Client: What is the target, and where does the binder sit?

Consultant: It is a DUF465 domain-containing protein from Roseomonas, possibly just one domain of it. A nanobody lies against two helical stretches that mix hydrophobic and charged side chains. The structures and every shift in binding come from computation, not measurement.

Client: Here is the target: MSRQLKTEKACDWLAALDRRHAHLEATLREALACSLPGSERLNQIKSEKLRVKDQIASLNLYLRGKPISGSEPSAQC

And the starting nanobody: QVQLQESGGGLVQAGGSLRLSCAASGRTFSNAEMGWFRQAPGTEREFVAAIDWSSGSSYYADSVKGRFTISIDKAKNTVYLQMNSLKPEDTAVYYCAALIFLPGGPPDDYWGQGTQVTVSS

Structure prediction before any mutation:
């Protein structure tokens, strides 16, 4: 397998994580309207949102860390 | 090094059920997302479901939510996809995938060879 194929599949993961983060943002907005402050549900949503944000940041670093051919930046999806 | 092996694909009638398995070998996971993608002929690869190995939190594509369930067995290093109420539109090659987050470095991704699921009417 070439590095290009692995990079394309890492971009598939990034797209999935981006959608997951957006879903968690929407879920948090709904939960804030319906839940008491500091509830276990709110804390679980916030914790998962932070974890997914950290995963997205880590994967973006992975894509930027790929070898760059010549002067072309190739780390973006 | 991690190797992923899918199993459980096949032919099933619409409305039926099928369970896919993905066995991971090579090392124990601690910080990973594991999940499933699928690709039908002439389409782009599509996210299906994923589960966070440490927390057990799962996420589904809208097209499968309520019909598919992802789960893990940490003792066997295996992830499962239970597919219920199958439709012809679910016909695709299903790929198991892992995204492993390593200390001090970028994450690493691993993919299986794929297993064919065919849903007939």
């Amino acid at each position: 397998m070439s590095r290009q194929l692995k990079t394309e599949k890492a971009c598939d993961w990034l797209a999935a994580l981006d959608r997951r983060h957006a879903h968690l943002e929407a879920t948090l907005r709904e939960a804030l309207a319906c839940s008491l402050p500091g509830s276990e549900r709110l804390n679980q949503i916030k914790s998962e949102k932070l974890r997914v944000k950290d995963q997205i940041a880590s994967l973006n670093l992975y894509l930027r860390g790929k070898p760059i051919s010549g002067s072309e930046p190739s780390a973006q999806c | 090094q991690v190797q992923l092996q899918e199993s459980g694909g096949g032919l099933v009638q619409a409305g039926g059920s099928l369970r896919l398995s993905c066995a991971a070998s090579g090392r124990t996971f601690s910080n990973a997302e594991m999940g499933w993608f699928r690709q039908a002929p002439g389409t782009e690869r599509e996210f299906v479901a994923a589960i966070d190995w440490s927390s057990g939190s799962s996420y589904y594509a809208d097209s499968v939510k309520g019909r598919f369930t992802i789960s893990i067995d940490k003792a066997k290093n295996t992830v499962y996809l239970q597919m219920n109420s199958l439709k012809p539109e679910d016909t695709a090659v299903y790929y198991c995938a892992a995204l492993i987050f390593l200390p001090g470095g970028p994450p690493d991704d691993y993919w299986g060879q794929g297993t064919q699921v065919t849903v007939s009417s």

Consultant: Numbering runs sequentially along each chain, without an antibody scheme. Changes always refer to the nanobody, and the starting design is the current lead.

Client: The first step is P107Y, in CDR3.

Consultant: It scores about level with the current lead and is not kept. Tyrosine retains proline's contacts with target L59 and Y62 but leaves target S58, so the larger ring brings no evident gain.

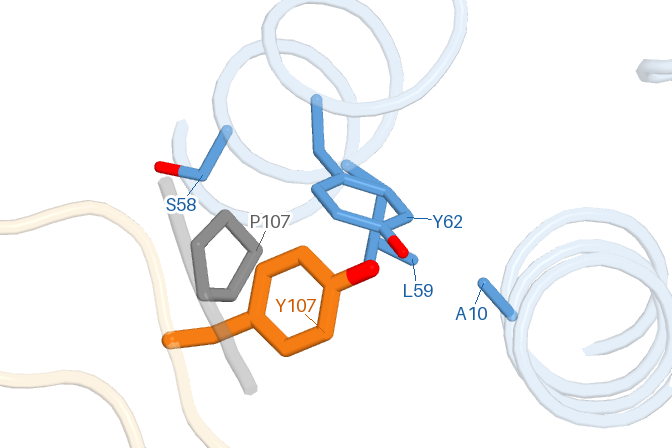
P107Y beside target S58, L59 and Y62, with the old side chain gray, the new one orange and target residues blue. Dashes in these pictures mark polar contacts in a single prediction; the text goes by what most predictions agree on, which may be fewer bonds.

Client: What about Y59L/F101L, in CDR2 and CDR3?

Consultant: The pair is a poorer predicted binder. Binder position 59 keeps target R19 and R20 but loses H23, while 101 keeps target Q55 but loses S58. Leucine probably covers less surface than either ring, though neither change is tested alone.

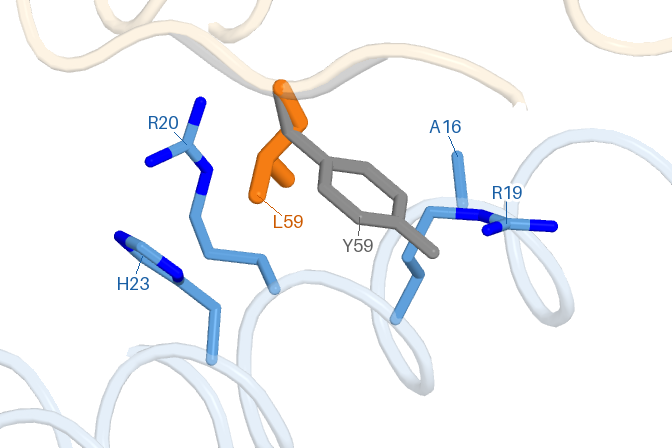
Y59L near target R19, R20 and H23, with the old binder laid onto the new pose.

Client: And L99F, in CDR3?

Consultant: It underperforms in silico. Leucine nestles against target W13 and L59, whereas the variant cannot be placed reliably. A rigid ring may fit that hydrophobic spot badly.

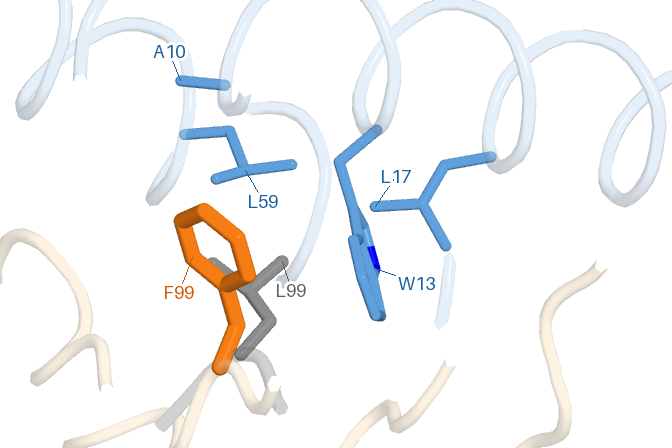
L99F with target W13, L17 and L59.

Client: Next is Y59H/D108N, in CDR2 and CDR3.

Consultant: This is expected to be a much weaker binder, with no dependable pose. It replaces the tyrosine lying against target R19, R20 and H23, and removes the charge that pairs with target K6. Either could be responsible.

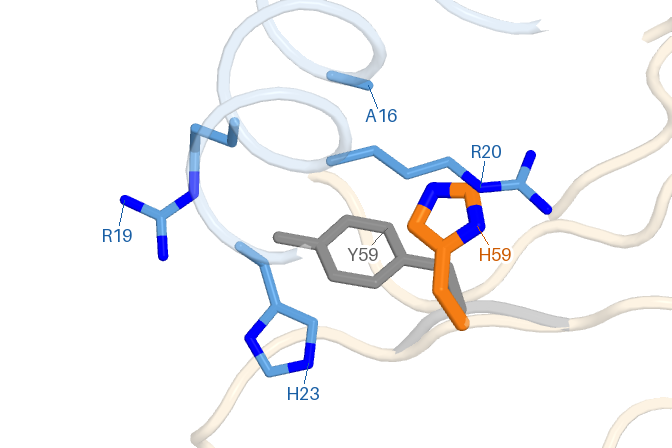
Y59H overlaid on the earlier pose, near target R19, R20 and H23.

Client: How does E33Q/D109N fare, in CDR1 and CDR3?

Consultant: The predicted effect is strongly positive, making this the current lead. Binder residue 33 still rests on target W13 and L17, but trades a salt bridge with R20 for a hydrogen bond to Q55. Residue 109 loses its hydrogen bond to the backbone of target A10 and only grazes the surface. Binder D52 and S55 gain hydrogen bonds to target Q55 and E48, respectively. Neutral amides may be easier to bury than acids, but the two changes cannot be separated.

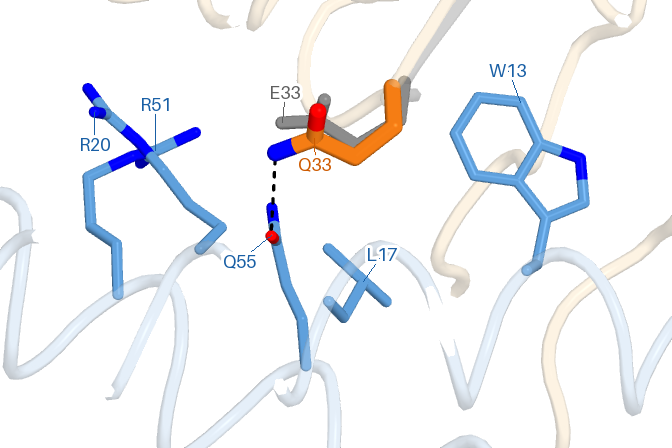
E33Q among target W13, L17, R20 and Q55.

Client: Then A50I/A98M, in CDR2 and CDR3?

Consultant: The prediction is essentially unchanged, so both are dropped. Isoleucine extends alanine's contact with target W13 to A16 and R20, while residue 98 only brushes W13 either way. More contact need not mean improvement.

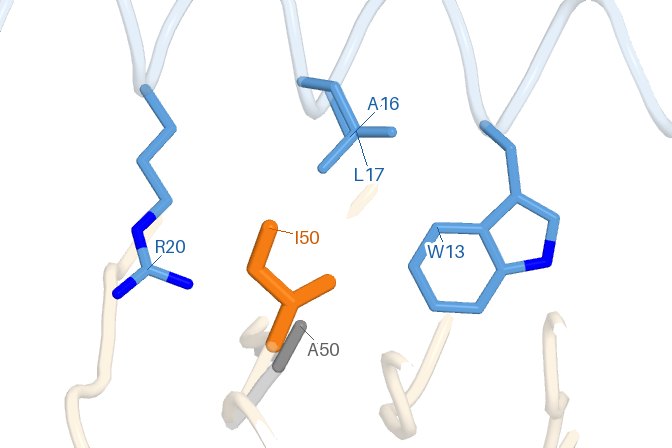
A50I beside target W13, A16 and R20.

Client: What of S57A in CDR2, joined with L99F/P107Q/N109V in CDR3?

Consultant: That set scores below the current lead. Alanine cannot make serine's hydrogen bond to target R20, and glutamine at 107 loses target L59 and Y62. Phenylalanine adds target S58 and valine settles against K9, A10 and Y62, but the losses seem to outweigh those gains.

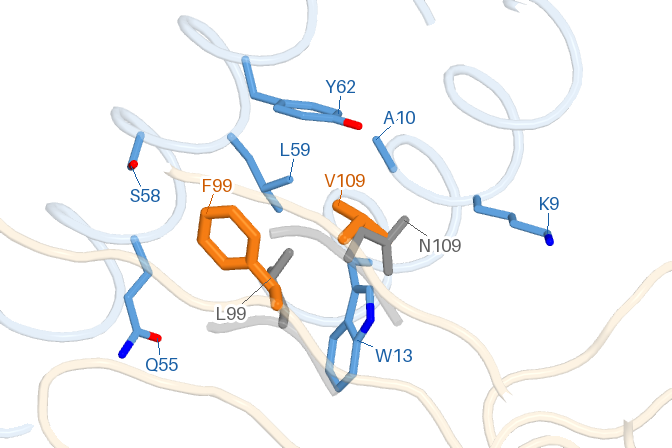
L99F and N109V with target K9, A10, W13, S58, L59 and Y62.

Client: And S54F/L99R, in CDR2 and CDR3?

Consultant: It is a far poorer predicted binder, and its placement is uncertain. Binder S54 only skims target R51, whereas binder L99 sits against target W13 and L59. A charge in that hydrophobic spot is the likelier culprit, though not isolated here.

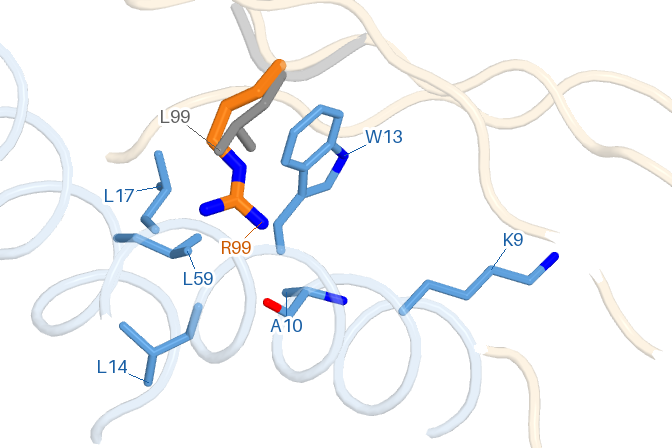
L99R overlaid on the earlier pose, near target W13, L17 and L59.

Client: What does S54T/S55N do, within CDR2?

Consultant: The predicted effect is neutral, and the current lead stays. Threonine turns a glancing contact with target R51 into a hydrogen bond, and asparagine preserves serine's bond to target E48. Binder N31 loses its bond to target Q55, perhaps cancelling the gain.

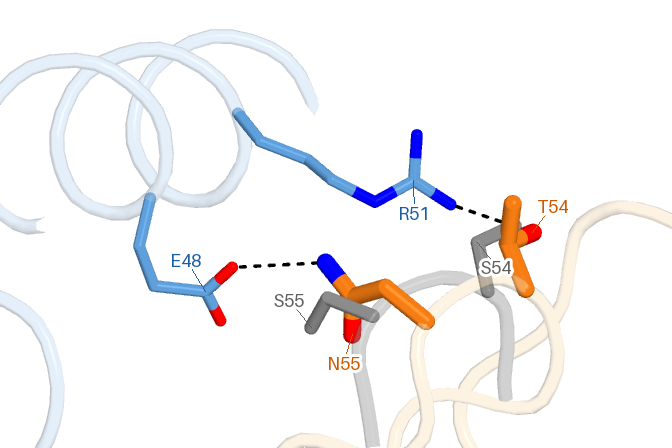
S54T and S55N with target E48 and R51.

Client: Now D52F/Y59P/A98V/P107F, across CDR2 and CDR3.

Consultant: It underperforms badly in silico and yields no trustworthy pose. Phenylalanine cannot reproduce binder D52's salt bridge with target R51 or hydrogen bond to Q55. Proline removes the ring lying on target R20 and may distort the backbone. With 98 and 107 also altered, the cause stays open.

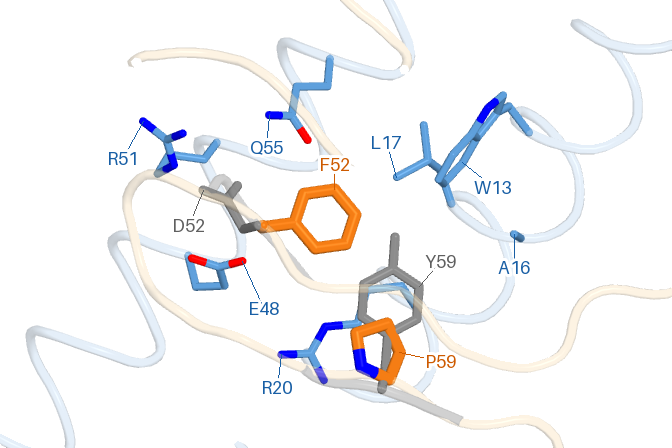
D52F and Y59P overlaid on the earlier pose, near target R20, E48, R51 and Q55.

Client: How about D52S/S57N, both in CDR2?

Consultant: It scores far below the current lead. Serine at 52 loses target R51 and Q55 and finds no lasting partner, while asparagine at 57 hydrogen-bonds to target E48 instead of R20. Binder Q33 also loses its bond to target Q55. The aspartate may organize this polar cluster, despite lying near the like-charged E48.

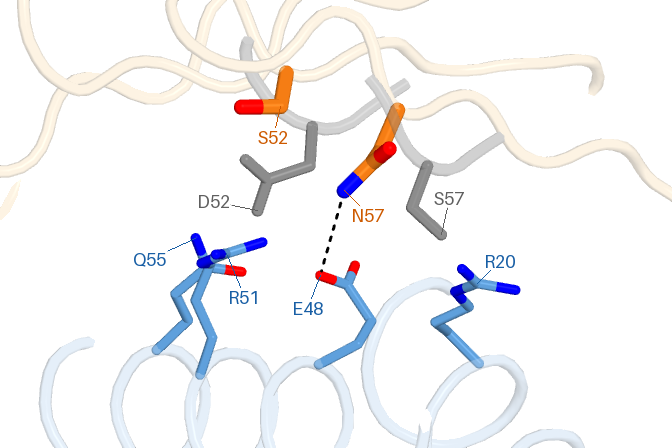
D52S and S57N with target R20, E48, R51 and Q55.

Client: And P107L, in CDR3?

Consultant: It is a better predicted binder and becomes the current lead. Leucine keeps target L59 and Y62 while letting go of S58. A flexible aliphatic chain may fit this hydrophobic patch more snugly, but tyrosine reaches the same residues without benefit, so contacts alone do not explain the gain.

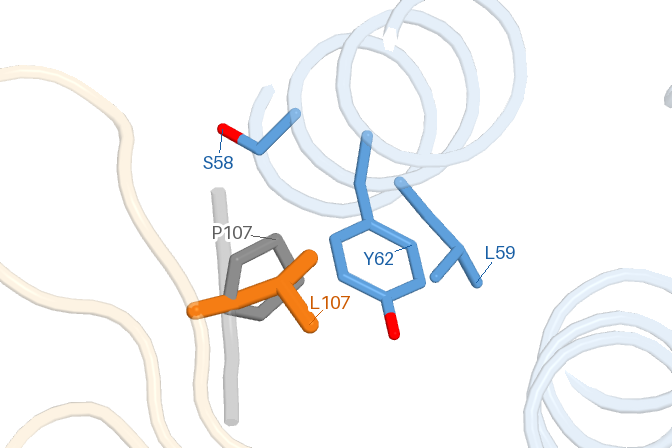
P107L beside target S58, L59 and Y62.

Client: What happens with D52E/L99M/F101M/N109K, in CDR2 and CDR3?

Consultant: The predicted effect is strongly negative, and no reliable pose emerges. The set lengthens the acid paired with target R51, replaces side chains resting on target W13, L59, Q55 and S58, and puts a charge where binder N109 now hydrogen-bonds to W13. Any of these could contribute.

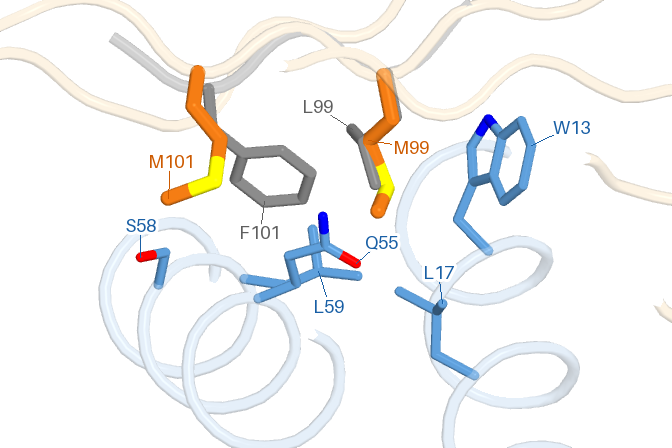
L99M and F101M overlaid on the earlier pose, near target W13, Q55, S58 and L59.

Client: Then Q33M/L107A, in CDR1 and CDR3?

Consultant: This is expected to be a weaker binder. Methionine loses target L17 and glutamine's hydrogen bond to Q55. Alanine gains a backbone-to-backbone hydrogen bond with target S58 but no longer reaches Y62, apparently a poor exchange overall.

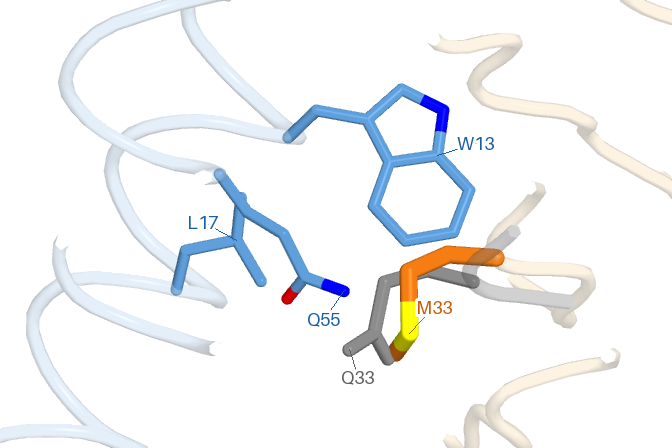
Q33M with target W13, L17 and Q55.

Client: What about L99F alone on the current lead?

Consultant: It scores far lower. Phenylalanine still touches target W13 and L59, but the nanobody shifts, parting binder L107 from target L59 and binder N31 from target R51. The ring seems to be accommodated at the expense of other contacts.

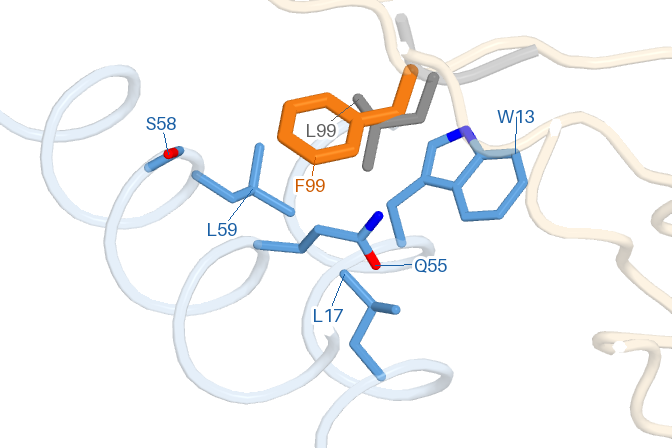
L99F among target W13, Q55, S58 and L59.

Client: And L99K, at the same position?

Consultant: It is a much poorer predicted binder, without a credible pose. Burying a charge where leucine meets target W13 and L59 is probably costly. Together with phenylalanine, this suggests that both shape and hydrophobicity matter here.

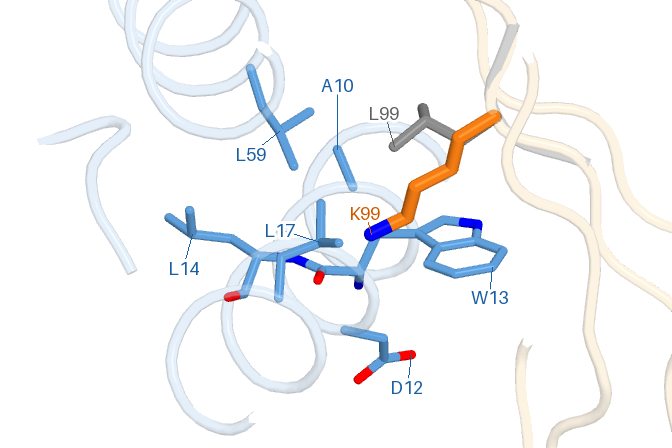
L99K overlaid on the earlier pose, near target W13, L17 and L59.

Client: How does Q33N do, in CDR1?

Consultant: It performs about equally in silico and is not adopted. The shorter amide loses target L17 but keeps W13 and the hydrogen bond to Q55, suggesting that the L17 contact is dispensable.

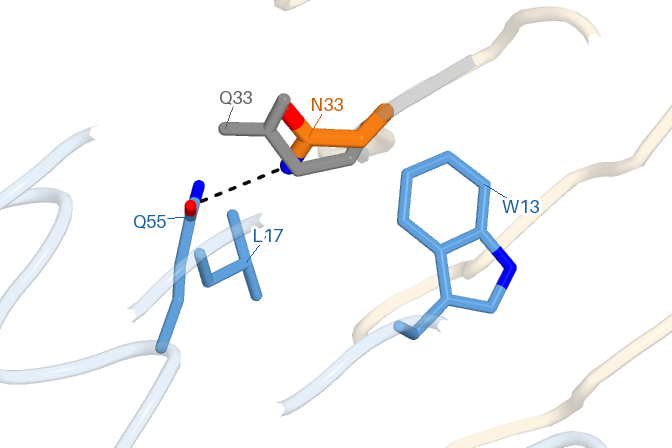
Q33N with target W13, L17 and Q55.

Client: Next is S54R/S55T/I100V/N109M, in CDR2 and CDR3.

Consultant: It outperforms the current lead in silico and replaces it. Methionine exchanges a hydrogen bond to target W13 for packing against K6, K9, A10 and Y62, plausibly exploiting the lysines' hydrocarbon stems. Threonine keeps the bond to target E48 and adds contact with R51. Arginine gives up serine's bond to R51 and lies against it despite their like charges. Residue 100 has no persistent contact either way. No single change can take the credit.

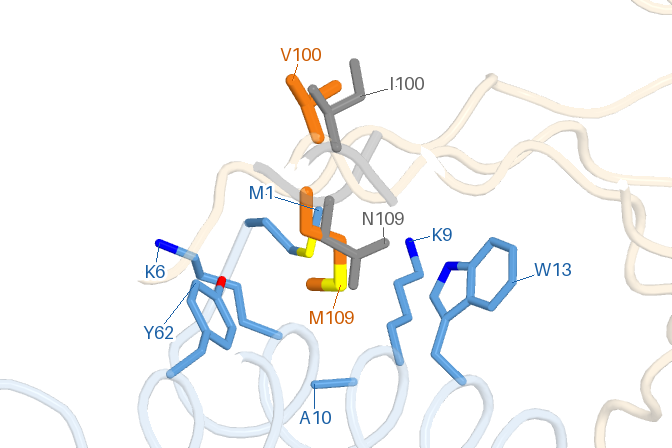
N109M and I100V with target K6, K9, A10, W13 and Y62.

Client: And N31E, in CDR1?

Consultant: The prediction hardly moves, so it is not kept. A hydrogen bond to target R51 becomes a salt bridge, but binder T55 loses its bond to target E48, possibly offsetting it.

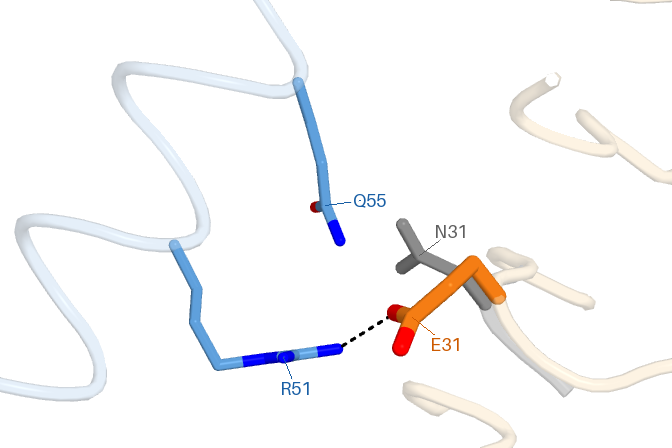
N31E near target R51 and Q55.

Client: Which design comes out best overall?

Consultant: The one carrying E33Q/S54R/S55T/I100V/P107L/D109M. It is a far better predicted binder than the start, with a confidently modelled interface.

Its sequence is: QVQLQESGGGLVQAGGSLRLSCAASGRTFSNAQMGWFRQAPGTEREFVAAIDWRTGSSYYADSVKGRFTISIDKAKNTVYLQMNSLKPEDTAVYYCAALVFLPGGPLDMYWGQGTQVTVSS

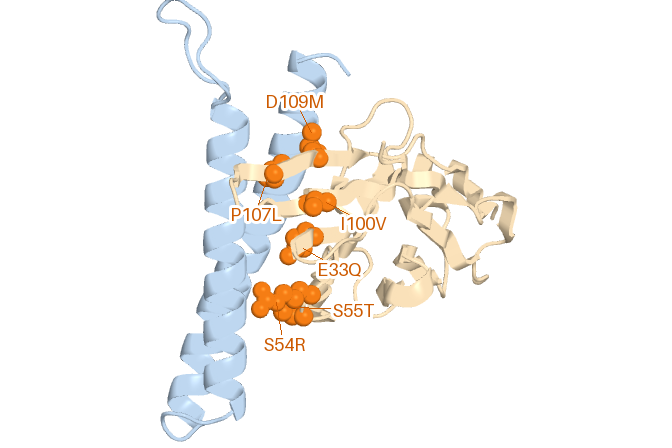
The final complex, with the target pale blue, the binder pale orange and side chains differing from the start as orange spheres.

Client: So what does this target want from a binder?

Consultant: The predictions favor hydrophobic cover for target W13, supplied by binder F37, A50, A97, L99 and W111. Leucine is preferred at 99, and also at 107 against target L59 and Y62. Methionine at 109 and a neutral amide at 33 belong to improved designs, though both arrive with other changes.

Around the edge, they favor keeping binder D52 opposite target R51, and hydrogen-bonding side chains at 55 and 57 facing target E48 and R20. Binder R45 and D62 pair with target D12 and R19, but are never varied.

The clearest things to avoid are phenylalanine or a positive charge at 99. Replacing binder D52, Y59 or F101 also accompanies poorer predicted binding, though only in combinations, and extra contacts alone promise no gain.